# Substitutions in a minibinder against CheD

The target was the probable chemoreceptor glutamine deamidase CheD from Roseobacteraceae, and the starting design was a 92-residue minibinder. All structures and outcomes described here were computed, and no binding was measured.

Target sequence: MTDLTASTADPSLVNRLVVQGQYEATGNPSVVLSTLLGSCVATCISDPLAGVGGMNHFLLAGGDGSGTDNERYGSYAMEVLINALLKLGARKSRLQAKLFGGATMAGRMGRIGEANCRFATAYLETEKIPLVASSLGGQRARRVRYVPVTGQAQLLFVADTFPTISPADRGASAQGEVDLF

Starting design: MKYLESFEEYNKKYKLKYSKEDLEELKENIKIALIMLIELPEIEGVSDLIEQLEKAAEEGDLPAYFKLQKIIADKYNENEGKGRIKLNIKEE

Predicted complex (target, then binder):
């Protein structure tokens, strides 16, 4: 049983951002990795037995849709995350993955979001890394918080901007849409 | 914090070209990414960088945007993300 309760002011947790083009892998139980995804994809991979995990945040775009260079960049983004986890003591055979993102934003055709989703899903299948949870596609941006050492994730769809005010209103509507993954 | 090669750096290295549709979708994606960064608590020097980031996003200056995004994320991650996250996990 994991009872992870935190507020925006929980001093025991360290929030670390993973923006587009970044990744982080860690075994630090105080770390929570946070990101916000439109048509980008975040890959969250952990070895819960080893107590390590990480997140990358990448965006595949460009070319005519044939995708060879995008596949090279996507594979690179995955390889650096996985190698960082292995260096921290993870075993490939215990890795579990969760995928988030890939929305179609602002009425676009969704080419980028769909391509990101297809690439990430196919990569994990080819590498035989179980995809144990996902939230992909749709038309809403996603806020993701990921606990690397346990592999637990929270998802909040963005209907409006995040509140910038005190968490004294922590019972507000933003909490009613949190999905646990 | 570790970085992949930025999407822009990777494309320059391999001479990739964006379609017009891809560029427009990228501009929408950076507007979404801005939301997380403008909500950050005040950290010395970050507010000015946020203003520059917003300008880069409005102008569609992807190289400037990704450079500033990296700087801002690094400053936040180095200076203190502690106590700034909300997690609610319910169990049966």
């Amino acid at each position: 049983m994991t009872d992870l309760t935190a507020s925006t002011a929980d001093p025991s947790l360290v929030n670390r951002l993973v923006v587009q083009g970044q990744y982080e892998a860690t075994g630090n139980p105080s770390v929570v990795l946070s990101t916000l995804l439109g048509s980008c994809v975040a890959t969250c991979i952990s070895d819960p037995l080893a107590g390590v995990g990480g997140m990358n945040h990448f965006l595949l775009a460009g070319g005519d849709g044939s995708g060879t260079d995008n596949e090279r960049y996507g594979s690179y983004a995955m390889e650096v995350l996985i190698n960082a986890l292995l260096k921290l003591g993870a075993r490939k055979s215990r890795l579990q993955a969760k995928l988030f993102g890939g929305a179609t934003m602002a009425g676009r055709m969704g080419r980028i979001g769909e391509a990101n989703c297809r690439f990430a899903t196919a990569y994990l299948e080819t590498e035989k890394i179980p995809l144990v949870a996902s939230s992909l596609g749709g038309q809403r941006a996603r806020r993701v918080r990921y606990v690397p050492v346990t592999g637990q994730a929270q998802l909040l769809f963005v209907a409006d901007t995040f509140p910038t005010i005190s968490p004294a209103d922590r019972g507000a509507s933003a909490q009613g849409e949190v999905d646990l993954f | 914090m570790k970085y992949l090669e930025s999407f822009e750096e990777y494309n320059k290295k391999y001479k990739l070209k964006y379609s017009k549709e891809d560029l427009e979708e990228l501009k929408e994606n950076i507007k979404i990414a801005l939301i997380m960064l403008i909500e950050l608590p005040e950290i010395e020097g970050v507010s000015d960088l946020i203003e520059q980031l917003e300008k880069a996003a409005e102008e569609g200056d992807l190289p400037a945007y990704f450079k500033l995004q990296k700087i801002i994320a690094d400053k936040y991650n180095e200076n203190e993300g502690k106590g700034r996250i909300k997690l609610n996990i319910k169990e049966e």

The binder's helix 2 lay across target Leu36, Ser39, Met105 and Ile112, while helix 4 covered target Leu17, Val19 and Gln20. Its N-terminal segment met target Tyr23, Tyr73 and Tyr76, and its C-terminal loop reached target Asn15 and Arg145. Each mutant was made from, and compared with, the running best, initially this design.

## I35Y + Y76L

With I35Y + Y76L, predicted affinity decreased sharply. Binder Ile35 in helix 2 had packed against target Leu36, and binder Tyr76 in helix 4 had hydrogen-bonded to target Asn15 and rested on Leu17. The mutant could not be placed reliably on the target. Added bulk at 35 or the missing hydroxyl at 76 could have been responsible.

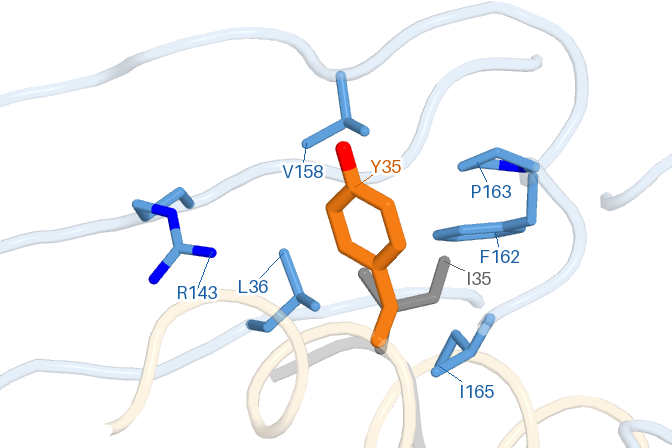
I35Y near target Leu36, Arg143 and Phe162, with the old side chain gray, the new one orange and target residues blue. These views use one predicted model apiece and draw its polar contacts as dashes; the description keeps to bonds found in a majority of the models.

## Y14E + M36N

The Y14E + M36N mutant underperformed in silico. In helix 1, binder Tyr14 had packed against target Arg72, whereas Glu14 sat near the similarly charged target Asp69. In helix 2, Asn36 kept methionine's contact with target Leu36, lost Thr35 and hydrogen-bonded to Arg143. The binder also shifted. Charge repulsion, reduced hydrophobic packing or both may have outweighed the new bond.

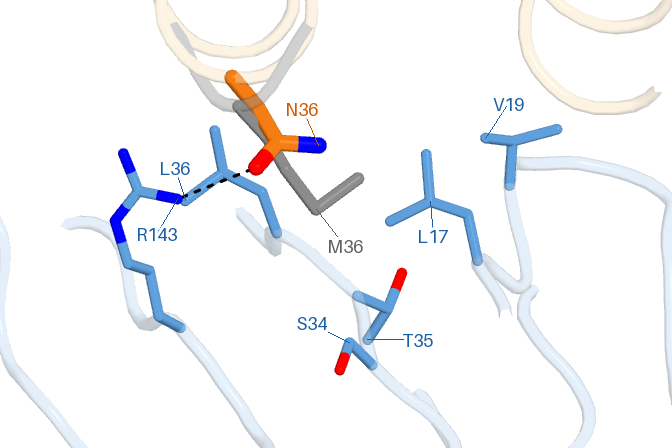
M36N beside target Thr35, Leu36 and Arg143.

## E5L

E5L left predicted affinity essentially unchanged. This N-terminal loop position kept its backbone hydrogen bond to target Tyr73, and leucine added packing and a backbone bond with target Tyr76. The extra contacts brought no evident benefit.

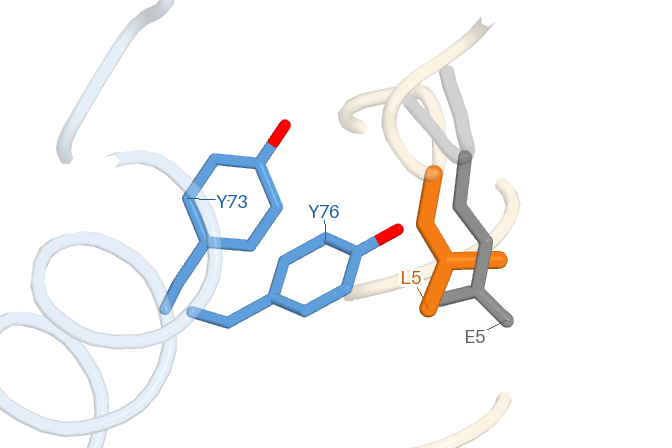
E5L beside target Tyr73 and Tyr76.

## S6G + K17L

S6G + K17L came out level in the prediction. Neither loop residue had engaged the target consistently. Afterwards, Gly6 only grazed target Tyr76 and Leu17 found no lasting partner. The binder shifted and its first two residues lost packing, at no apparent net cost.

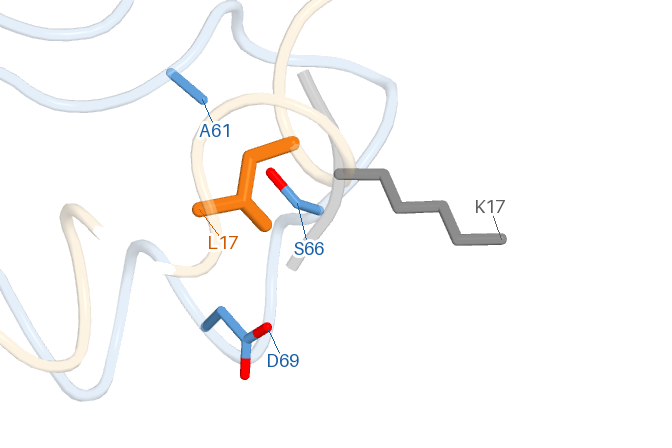
K17L with target Ala61, Ser66 and Asp69.

## E21D

The E21D mutant performed about as well as the running best in silico. Both acidic side chains merely brushed target Arg111 from helix 2, so shortening this one probably mattered little.

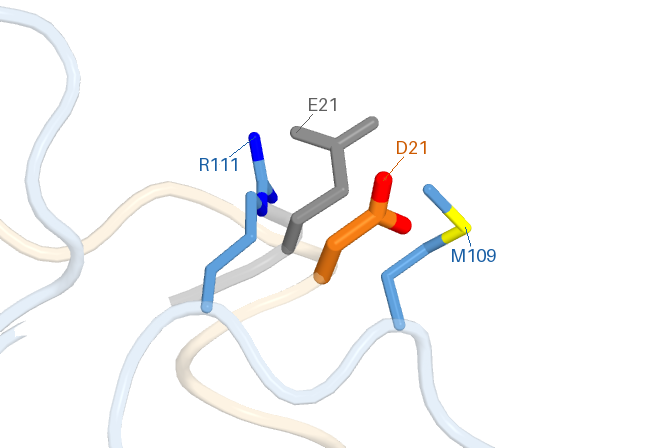
E21D near target Met109 and Arg111.

## S6T

S6T was predicted to stabilize the complex, and this mutant became the running best. Neither serine nor threonine held a contact with the target, so local contacts did not explain the gain. The binder shifted, bringing its Leu87 against target Leu13 and separating its Met1 from target Gln22. Branched threonine may have acted indirectly by restricting the loop.

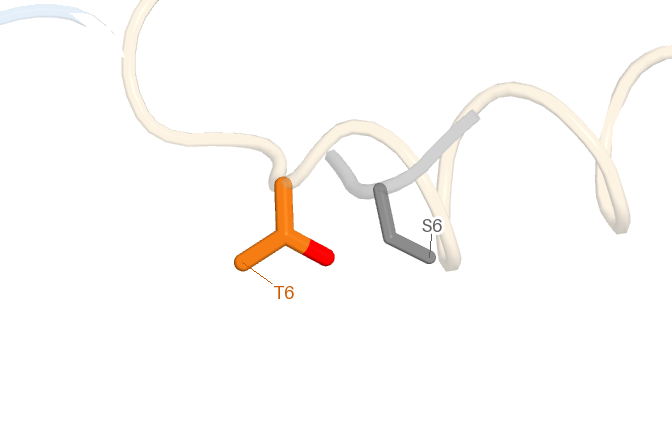
S6T, with the old binder overlaid on the new pose and no target residue near enough to draw.

## E25L

E25L came out behind in the prediction. Binder Glu25 in helix 2 had lain against target Arg108 and Ile112, but leucine packed against Met109 instead. Neighboring binder residues Asp22 and Leu26 also lost hold of target Ile112. An acidic side chain probably suited this arginine-bearing target loop better.

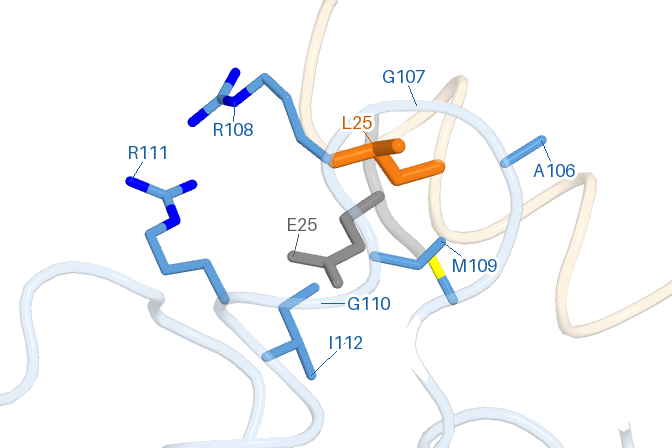
E25L beside target Arg108, Met109 and Ile112.

## L40V

Predicted affinity decreased with L40V. Binder Leu40, in the loop after helix 2, had packed against target Leu17, whereas valine made only glancing contact with Leu17 and Gly171. One carbon shorter, it apparently lacked the necessary reach.

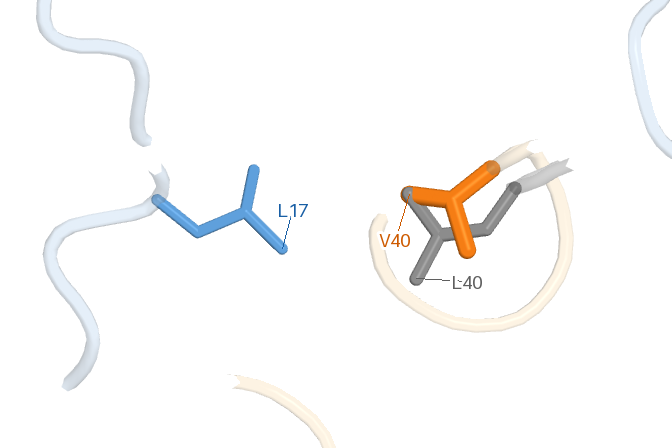
L40V beside target Leu17.

## Q69E + I89F

Q69E + I89F outperformed the running best in silico and replaced it. In helix 4, binder Glu69 packed against target Val19 just as glutamine had. In the C-terminal loop, Ile89 had only skimmed target Gln152 and Gln154, while Phe89 settled against Val147, Gln152, Ala153, Gln154 and Leu180 as the binder shifted. The broad ring plausibly covered this partly hydrophobic strand surface better, although neither substitution was tested alone.

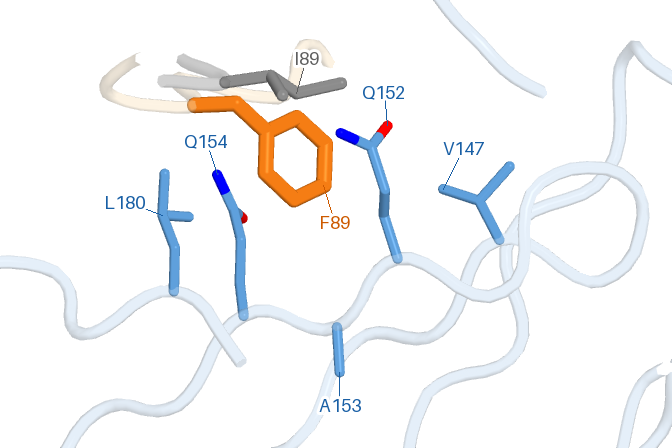
I89F among target Val147, Gln152, Ala153, Gln154 and Leu180.

## Y3K

Y3K was predicted to destabilize the complex severely. In the running best, binder Tyr3 in the N-terminal loop packed against target Tyr23, Tyr76 and Val80. Lysine made no sustained contact, and binder Glu25 lost a hydrogen bond to the backbone of target Met105. A flexible, charged side chain seemed poorly suited to this aromatic, nonpolar patch.

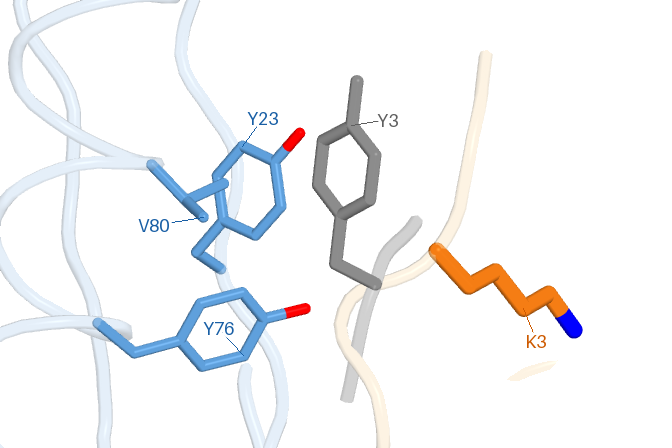
Y3K with target Tyr23, Tyr76 and Val80.

## Y3K + E28M

The Y3K + E28M mutant fell behind in the prediction. Lys3 again failed to engage the target. In helix 2, Met28 exchanged glutamate's salt bridge to target Arg108 for packing against Met105, and the binder shifted. The loss was smaller than with Y3K alone, suggesting that this salt bridge was not essential.

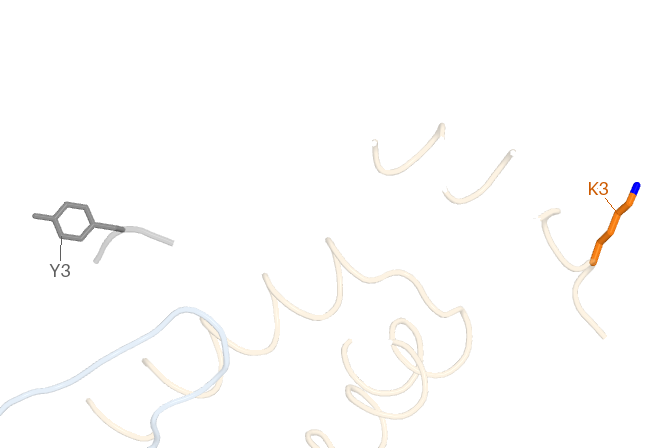
Y3K, with the old binder overlaid on the new pose and no target residue in drawing range.

## Y3K + E5L

Y3K + E5L also lowered predicted affinity, though less than Y3K alone. In a shifted pose, Lys3 only brushed target Gln22, Tyr23 and Tyr76. Binder Leu5 formed a backbone hydrogen bond to target Tyr73, which Glu5 lacked in the running best. This may have partly compensated for the lysine.

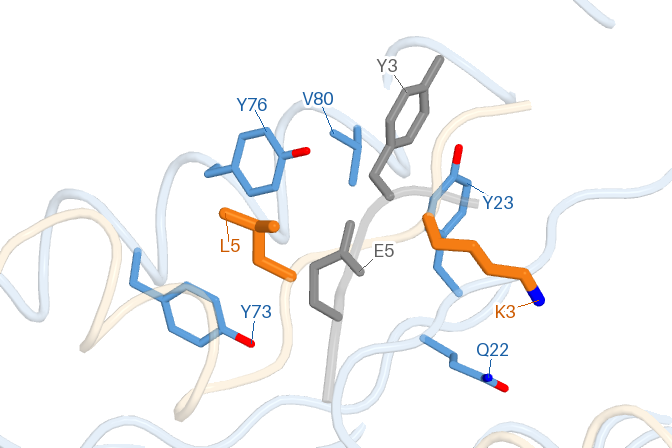
Y3K + E5L near target Gln22, Tyr23, Tyr73, Tyr76 and Val80.

## G81E

The G81E mutant underperformed by a wide margin in silico. Binder Gly81, in the loop after helix 4, had no persistent target contact, while glutamate formed a salt bridge with target Arg16. However, the binder shifted, and its Asp22 and Glu25 lost hydrogen bonds to target Gly62 and Ser39, respectively. The loop may have needed a backbone conformation that glycine adopts more easily.

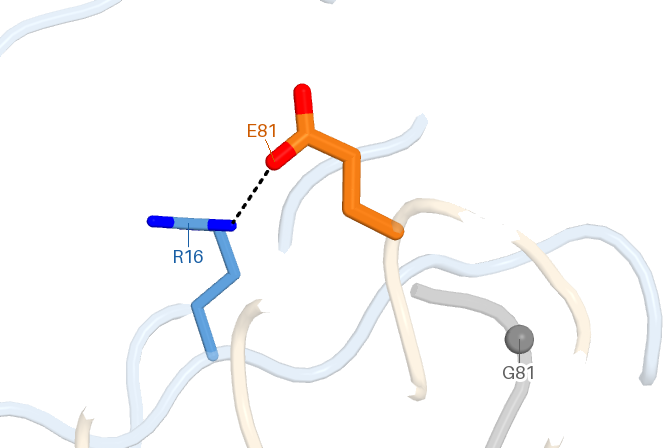
G81E beside target Arg16, with the old binder overlaid on the new pose.

## Y3W + F66W

Y3W + F66W made no appreciable difference to predicted affinity. Binder Trp3 did not retain tyrosine's packing, and in helix 4, Trp66 contacted target Leu59 where phenylalanine had met Gln20. Lost packing at position 3 may therefore not fully explain the lysine results. Charge could also have mattered there, or Trp66 could have masked a loss here.

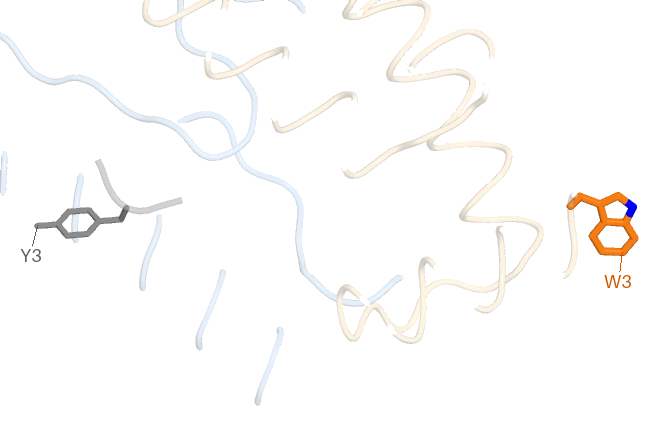
Y3W, with the old binder overlaid on the new pose and no target residue close enough to show.

## E5L + E91D

The prediction placed E5L + E91D on a par with the running best. Binder Leu5 gained packing against target Tyr76, again without net benefit. Near the C-terminus, neither Glu91 nor Asp91 engaged the target.

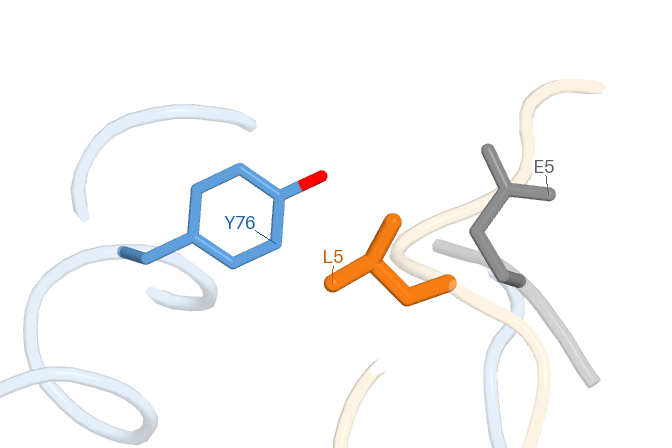
E5L beside target Tyr76.

## I32L

I32L caused a large decrease in predicted affinity. Binder Ile32 in helix 2 had fitted among target Leu36, Met105 and Phe162. Leucine kept Met105 but traded the other partners for Ala141, and the binder shifted. Since the two residues are isomers, this site appeared to depend on branching and shape as well as hydrophobicity.

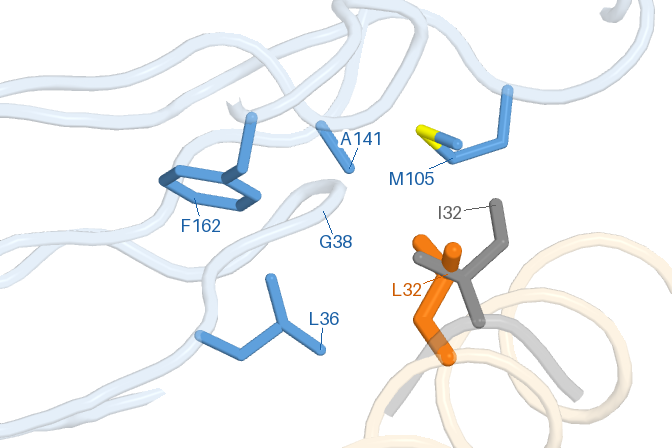
I32L among target Leu36, Met105, Ala141 and Phe162.

## What CheD wants from a binder

The best design overall carried S6T + Q69E + I89F. It came out far ahead of the starting design in the prediction, with a confidently modelled interface.

Final design: MKYLETFEEYNKKYKLKYSKEDLEELKENIKIALIMLIELPEIEGVSDLIEQLEKAAEEGDLPAYFKLEKIIADKYNENEGKGRIKLNFKEE

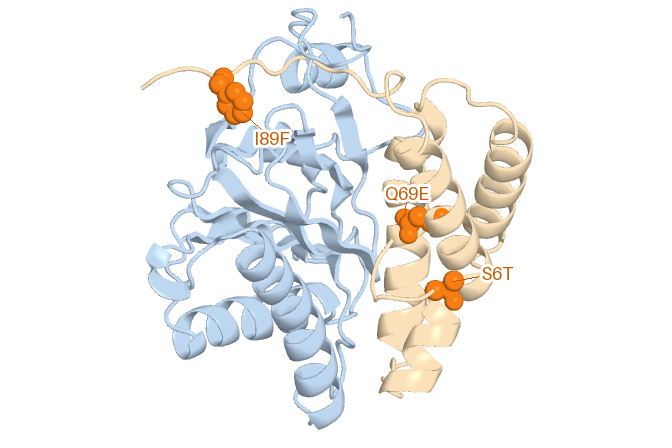
The final complex, with the target pale blue, the binder pale orange and substituted side chains as orange spheres.

The predictions favored closely fitted hydrophobic side chains: binder Ile32 against target Leu36, Met105 and Phe162, and binder Leu40 against target Leu17. They preferred an aromatic residue to lysine at binder position 3, near target Tyr23 and Tyr76, and an acidic residue to leucine at 25, beside target Arg108. Binder Phe89 covered the surface around target Val147 and Leu180, although its predicted benefit could not be separated from that of Glu69. Away from direct contact, threonine was favored at binder position 6 and glycine at 81.

Binder Asn29 and Glu39 supplied polar links to target Ser39 and Arg143, respectively, but were never varied. Binder Tyr14, Ile35, Met36 and Tyr76 were changed only in pairs that lowered predicted affinity, so retaining them is the cautious choice. The predictions argued against shortening or reshaping well-fitted hydrophobic side chains, and against adding a salt bridge or hydrogen bond at the expense of the surrounding fit.